A proline set within a helix, with an arginine, a glutamine and a methionine close by, marked the site on this target, a thioredoxin family protein from a Betaproteobacteria bacterium. The starting design, a 66-residue minibinder, faced that helix and the neighbouring loops with a four-stranded sheet.

Target sequence: MSADSRAPLSHVASAAELDALIAAPRPLLLTFTGPKCIICRQLAPMLNVVVQEHGDALASAKVDAEALTDLSERYEIRSLPTTMIIRDGKVADRITGFATAGKLREWIAQHAFS

Starting design: DDYDELVYELIFKRDGNIYDIYTFFYEDGKLQAYRMIFNDDDYEEYKLSVTEEELDKAIELYKKLN

Predicted structure:
Amino acid sequence: MSADSRAPLSHVASAAELDALIAAPRPLLLTFTGPKCIICRQLAPMLNVVVQEHGDALASAKVDAEALTDLSERYEIRSLPTTMIIRDGKVADRITGFATAGKLREWIAQHAFS
Amino acid sequence: DDYDELVYELIFKRDGNIYDIYTFFYEDGKLQAYRMIFNDDDYEEYKLSVTEEELDKAIELYKKLN
């Protein structure tokens, strides 16, 4: 069952919630964002498209990097947006800045499912 | 890329693919637009000062296409 298409990425409320997502047996796409980040706003529809394409095979979430600074420090976030794939409890890869849906598809295939 | 107030966001699609996004916002009391033009492999980005009349025309065109 897929998430509601109106809100495909849910905010992480705490480090404990993120730890629970990481513990699940499927890969996680995690993006760090900010409330006044224009590139984050432009990346969001690209992420929504590719996340919806994967349904339940790919978990997804976003972190407000300014609200959850402990997570920003934990993952050494230096610029926004930063998007990562977490697999088997480890960061498989990360990208910073904007990416098209096409680039995201290739990246997800390479790091989440291969 | 901080802003004081988001005004409007226009997302243009062709055959289900996003090809253009405009984000209109106020920054230091001035209306600005940030534009990204896409294909699967590339994008270009622009930041421009815009007038209220230009924003109104952009919204009108968007409504005609959607």

All structures and effects on binding described here came from computation rather than experiment. Each variant was built on, and compared with, the best design so far, called the current lead.

## Variant 1: Ile11Val

Ile11Val came out behind in the prediction, so the starting design was retained. Ile11, in the binder's first strand, had rested against the target's Pro45. Valine is one carbon shorter and may have reached the ring less well, but the variant could not be placed reliably enough to tell.

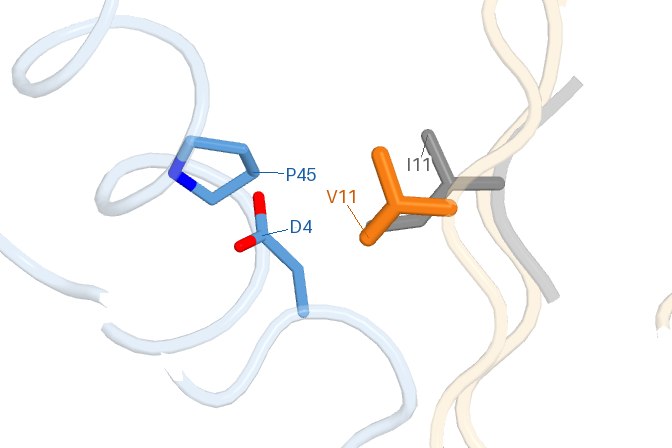
Ile11Val near the target's Asp4 and Pro45, with the old side chain gray, the new one orange and target residues blue. In every panel, a dashed line is a polar contact in that particular model; some don't hold up in repeat predictions, and the text doesn't count them.

## Variant 2: Glu9Gln

With Glu9Gln, predicted binding was much stronger, and this variant became the current lead. Glu9, in the first strand, had formed a salt bridge with the target's Arg41. Glutamine instead hydrogen-bonded to that arginine's backbone, plausibly because its amide can donate a hydrogen bond where a carboxylate cannot.

The binder's Ile18 and Ile21 also gained contacts with the target's Val49 and Pro45, respectively. Hydrogen bonding to the target's Gln42 passed from the binder's Thr23 and Tyr34 to its Glu45, and Tyr34 left the target's Ile39. The gain may have reflected this wider resettling.

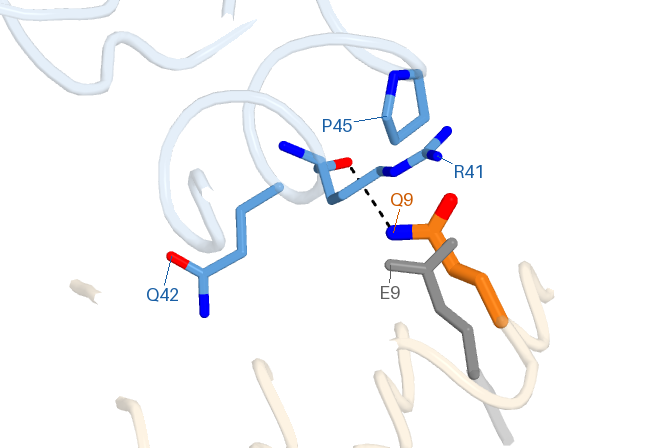
Glu9Gln beside the target's Arg41, Gln42 and Pro45.

## Variant 3: Asp40Gly

Asp40Gly was predicted to be very harmful and gave no dependable binding geometry. This binder loop residue had no persistent target contact in the current lead, so lost contacts did not explain the result. Glycine may have made the loop too flexible.

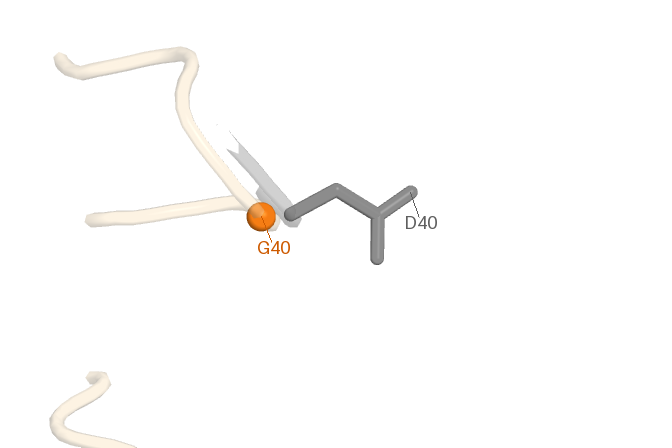
Asp40Gly, with no target residue near enough to be drawn.

## Variant 4: Asp1Glu

The Asp1Glu variant fell far behind in the prediction. The binder's first residue had made a backbone-to-backbone hydrogen bond with the target's Ile38. Glutamate keeps both the charge and the backbone groups, and with the variant's placement uncertain, the reason for so large a loss remained unclear.

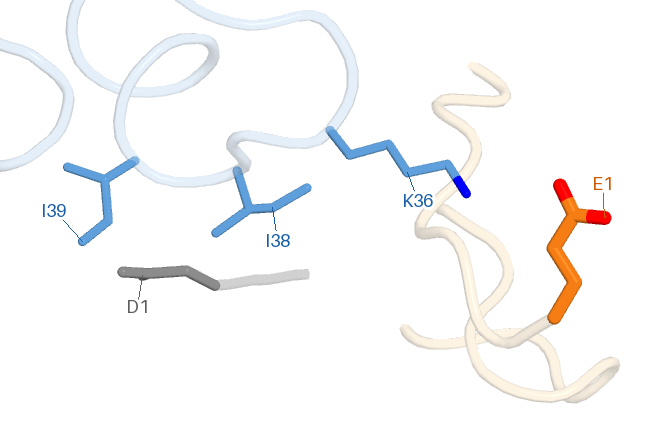
Asp1Glu, laid onto the earlier design's pose, near the target's Lys36, Ile38 and Ile39.

## Variant 5: Leu6Pro and Ile11Val

Together, Leu6Pro and Ile11Val were predicted to bind worse. In the first strand, Pro6 kept leucine's contact with the target's Arg41 and added one with Ile38, while Val11 still met the target's Pro45. The binder's Glu5 also reached the target's Pro35. The extra contacts brought no advantage, perhaps because proline, which lacks a backbone NH, suits a strand poorly.

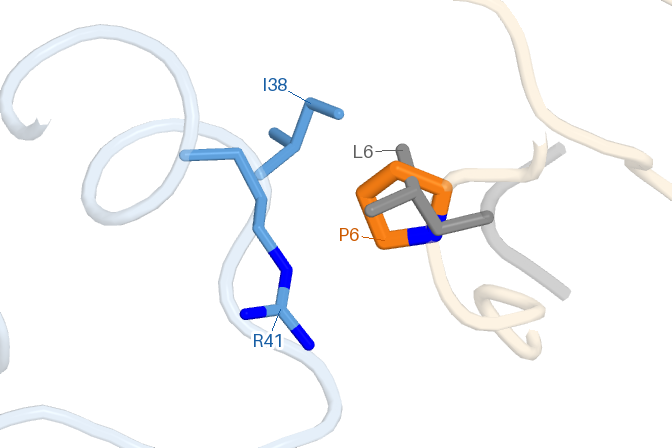
Leu6Pro next to the target's Ile38 and Arg41.

## Variant 6: Leu6Pro

Leu6Pro alone made predicted binding much weaker. Proline still lay against the target's Arg41, as leucine had, so the cost probably arose from its shorter reach or its constraint on the strand. Why the loss was smaller alongside Ile11Val was not clear.

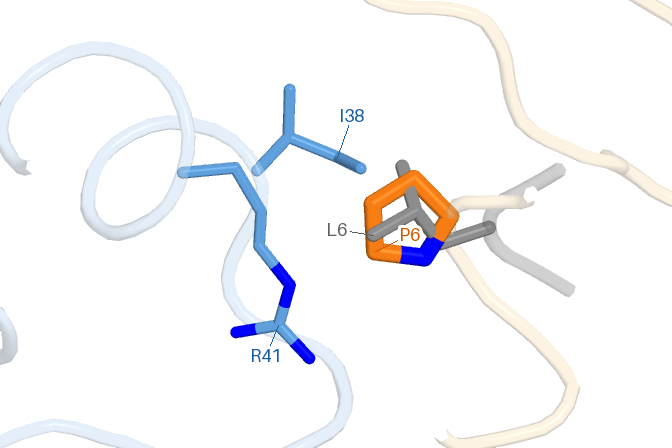
Leu6Pro with the target's Ile38 and Arg41.

## Variant 7: Ile21Met and Phe38Val

The pair Ile21Met and Phe38Val came out ahead in the prediction, and both were carried forward. In the second strand, the flexible Met21 kept isoleucine's contact with the target's Pro45 and extended to Gln42. In the third, Val38 held on to the target's Met46 and Thr100 but gave up Phe98.

The binder's Asn17 gained a hydrogen bond to the target's Arg105, and its Asp40 made backbone hydrogen bonds to the target's Thr100 and Gly102. A smaller residue at binder position 38 may have let the adjoining loop settle closer, although neither substitution was tested alone.

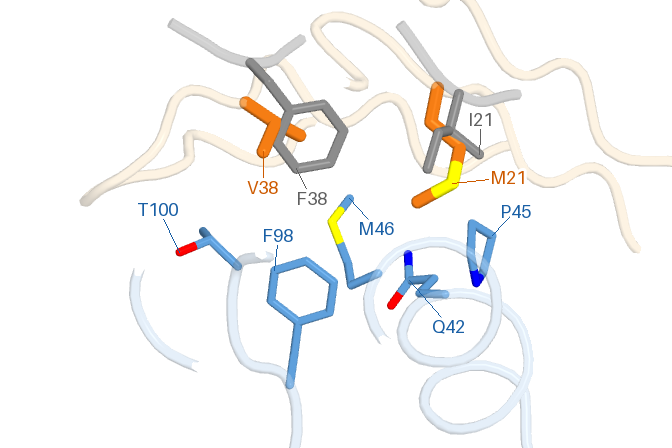
Phe38Val and Ile21Met among the target's Gln42, Pro45, Met46, Phe98 and Thr100.

## Variant 8: Gly16Tyr and Asp40Asn

Predicted binding was far weaker with Gly16Tyr and Asp40Asn. Gly16, in a binder loop, had only grazed the target's Val49, and tyrosine found no lasting partner. In the current lead, Asp40 had made backbone hydrogen bonds to the target's Thr100, Gly102 and Lys103, rested on Gly102 and formed a salt bridge with Arg105. Asn40 kept only the Thr100 bond.

The binder also shifted. Its Met21 reached the target's Met46, but its Ile18 lost the target's Pro45, Met46 and Val49. Leaving that hydrophobic patch probably contributed to the loss.

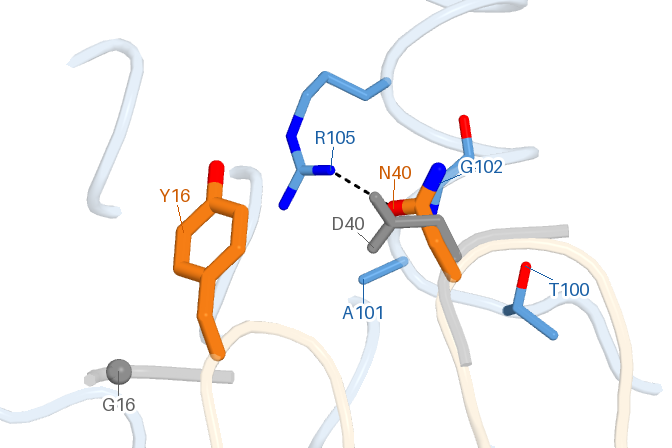
Asp40Asn and Gly16Tyr, shown with the target's Thr100, Ala101, Gly102 and Arg105.

## Variant 9: Ile11Leu and Tyr34Leu

Ile11Leu with Tyr34Leu was predicted to be harmful. Leu11 still touched the target's Pro45, but binder position 34, in the third strand, moved from the target's Ile38 to Gln42. The binder's Met21 swung from the target's Pro45 to Met46 and Phe98, its Ile18 lost the target's Val49, and its Glu45 lost the hydrogen bond to the target's Gln42. The sheet seemed to fit the helix less well, though either substitution could have been responsible.

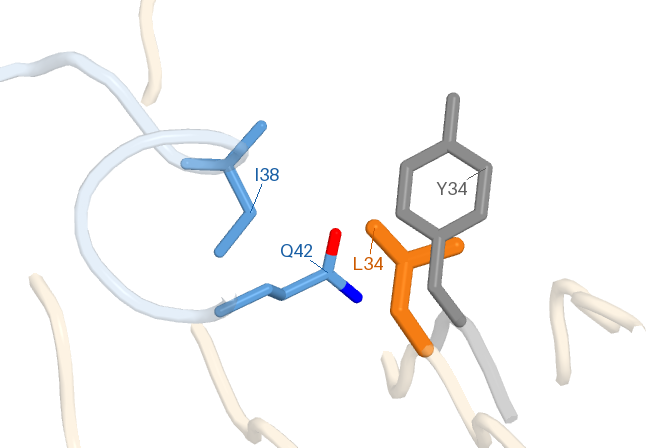
Tyr34Leu beside the target's Ile38 and Gln42.

## Variant 10: Asp4Asn and Asp40Asn

Asp4Asn and Asp40Asn left predicted binding about unchanged and were not kept. In the first strand, Asp4 had brushed the target's Lys36, whereas Asn4 lay against Ile38. Asn40 preserved the backbone bonds to the target's Thr100 and Gly102 and replaced the Arg105 salt bridge with a hydrogen bond. A neutral amide could thus apparently serve here. That cast suspicion on Gly16Tyr in variant 8, unless Asn4 was masking a loss.

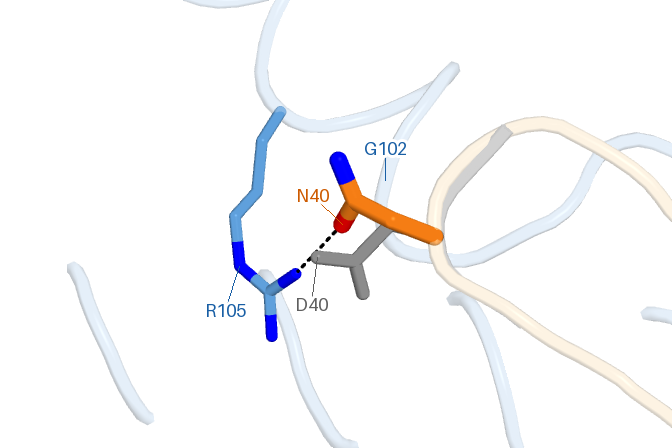
Asp40Asn near the target's Gly102 and Arg105.

## Variant 11: Asp4Tyr and Leu6Gln

The variant carrying Asp4Tyr and Leu6Gln was predicted to bind much worse and had no reliable placement. It put a bulky ring where Asp4 had skimmed the target's Lys36, and a polar amide where Leu6 had packed against the target's Arg41. Leucine may have suited the arginine's aliphatic stem better, but the two effects could not be separated.

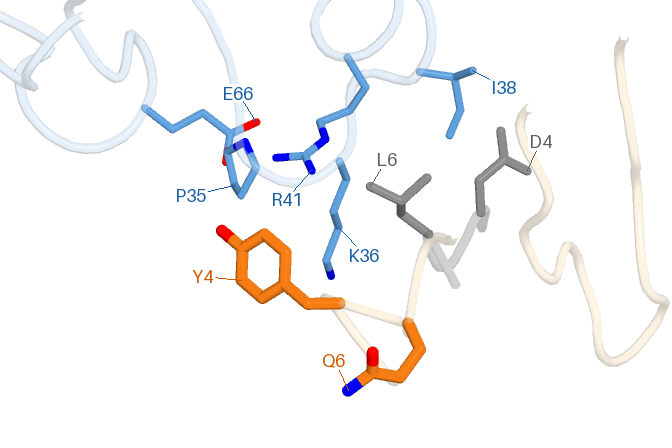
Asp4Tyr and Leu6Gln, laid onto the earlier design's pose, with the target's Pro35, Lys36, Ile38, Arg41 and Glu66.

## Variant 12: Thr23Ser

Thr23Ser came out behind in the prediction. Thr23, in the second strand, had lightly touched the target's Ile38 and Gln42, and serine reached only Gln42. Farther away, the binder's Asp40 lost its packing against the target's Gly102 and its salt bridge with Arg105. Threonine's branched side chain favors strands and may have helped keep the sheet in position.

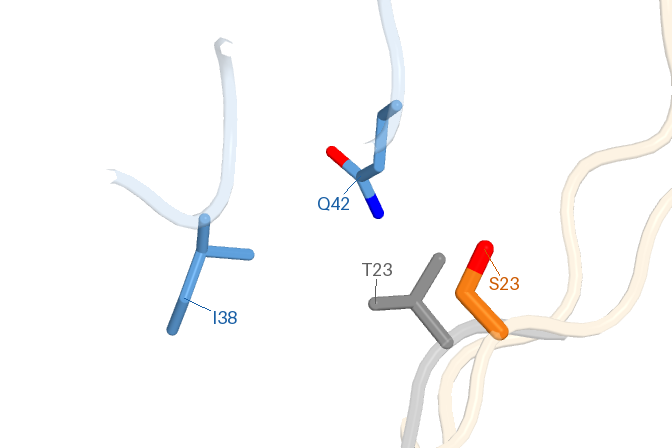
Thr23Ser facing the target's Ile38 and Gln42.

## Variant 13: Val38Ile and Asp40Leu

Combining Val38Ile with Asp40Leu greatly weakened predicted binding and left the complex uncertain. Isoleucine added bulk where the binder's Val38 had met the target's Met46 and Thr100. Leucine could not reproduce Asp40's polar pairing with the target's Arg105, a plausible cause that this pair did not isolate.

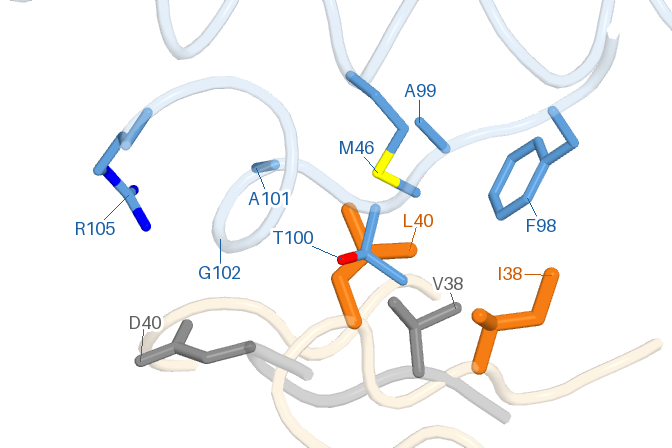
Asp40Leu and Val38Ile, laid onto the earlier design's pose, near the target's Met46, Phe98, Thr100, Gly102 and Arg105.

## Variant 14: Ile11Val and Glu45Gln

Ile11Val and Glu45Gln together were predicted to be helpful, and this variant became the current lead. Val11 stayed against the target's Pro45, which the binder's Gln9 now touched as well. In the fourth strand, Gln45 kept glutamate's hydrogen bond to the target's Gln42 without the charge.

Ile11Val had been unfavorable in the starting design, so either Glu45Gln supplied the gain or the intervening substitutions had changed how valine fitted.

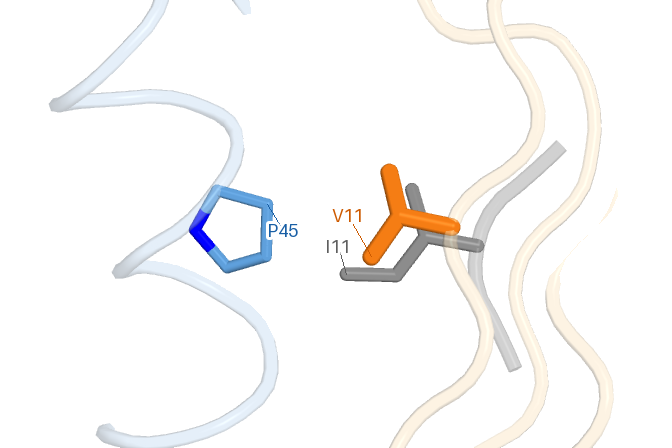
Ile11Val against the target's Pro45.

## Variant 15: Asp41Asn and Glu60Lys

Asp41Asn with Glu60Lys was predicted to be harmless but no better, and neither was adopted. Asp41, in a binder loop, had sat near the like-charged Glu106 of the target. Asparagine removed that pairing but made only glancing contact with the target's Thr100 and Lys103. Position 60, in the binder's helix, had no steady target partner with either charge.

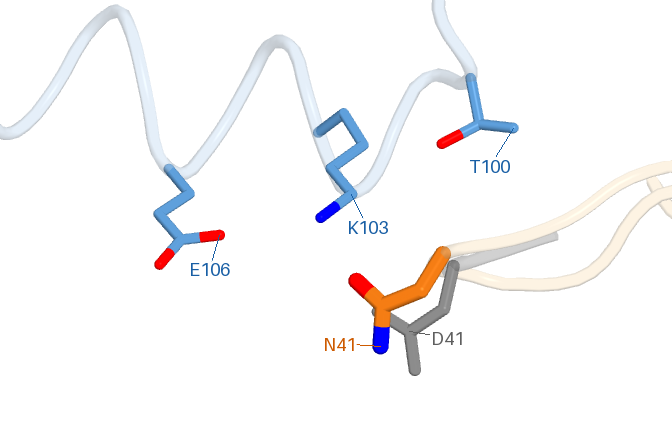
Asp41Asn near the target's Thr100, Lys103 and Glu106.

## Variant 16: Leu6Pro and Glu60Lys

Predicted binding was weaker with Leu6Pro and Glu60Lys. Pro6 lost leucine's contact with the target's Arg41, and Lys60 again found no partner. The binder's Val7 took over at that arginine and its Tyr3 reached the target's Pro35. However, its Tyr34 left the target's Ile38, and its Asp40 lost the Gly102 packing and Arg105 salt bridge. Given the earlier results, proline was the likelier cause.

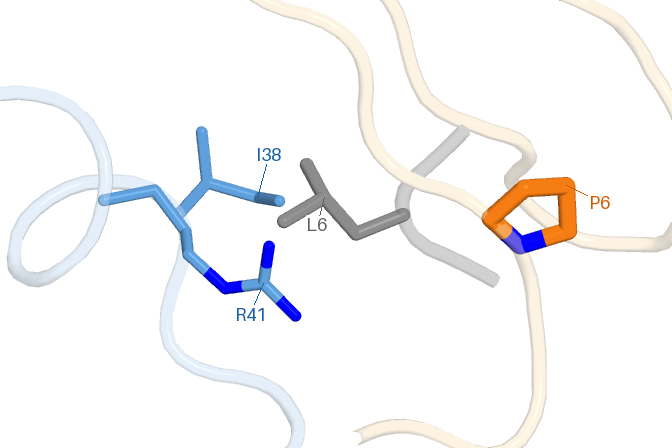
Leu6Pro shown with the target's Ile38 and Arg41.

## Variant 17: Asp41Asn

Asp41Asn alone finished level with the current lead in the prediction and was not kept. The asparagine only skimmed the target's Thr100, Lys103 and Glu106. Any repulsion between the binder's Asp41 and the target's Glu106 apparently cost little, perhaps because water screened it.

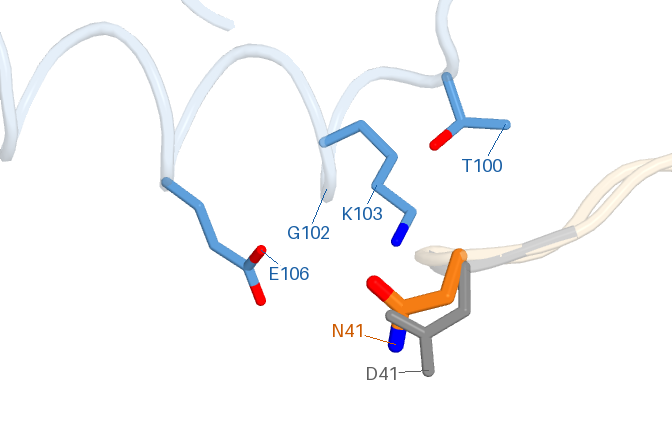
Asp41Asn beside the target's Thr100, Gly102, Lys103 and Glu106.

## The final design and what the target favored

Variant 14 was the best overall, carrying Glu9Gln, Ile11Val, Ile21Met, Phe38Val and Glu45Gln. It was predicted to bind far better than the starting design, with a confidently modelled interface.

Final design: DDYDELVYQLVFKRDGNIYDMYTFFYEDGKLQAYRMIVNDDDYEQYKLSVTEEELDKAIELYKKLN

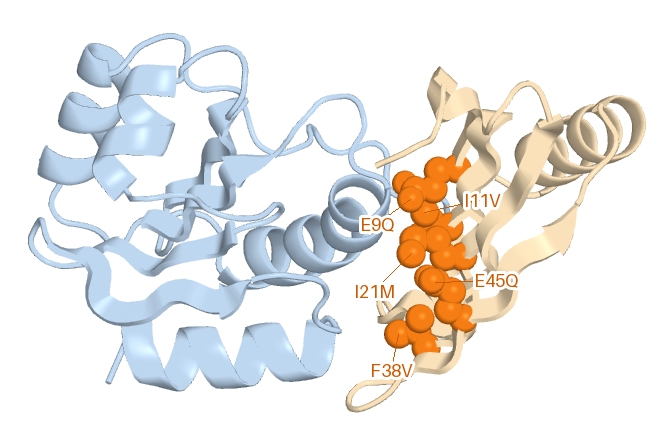
The final complex, with the target pale blue, the binder pale orange and side chains that differ from the start as orange spheres.

The predictions favored nonpolar cover for the target's Pro45, Met46 and Val49, supplied by the binder's Val11, Ile18, Met21 and Val38. On either side, the binder's Phe25 and Tyr34 covered the target's Ile38, and its Met36 and Tyr43 met the target's Phe98. Neutral amides suited the helix's polar groups, with the binder's Gln9 bonding to the target's Arg41 backbone and its Gln45 to the target's Gln42. Glu9Gln was the clearest single gain.

Binder position 40 appeared to need a small polar residue, aspartate or possibly asparagine, facing the target's Thr100, Gly102 and Arg105. The predictions also favored keeping the binder's Asp1, Leu6 and Thr23, while charge at its positions 41 and 60 seemed to matter little. They argued against proline at binder position 6 and glycine at 40 and, less certainly because these came in pairs, against tyrosine at 4 or 16, glutamine at 6 and leucine at 34 or 40.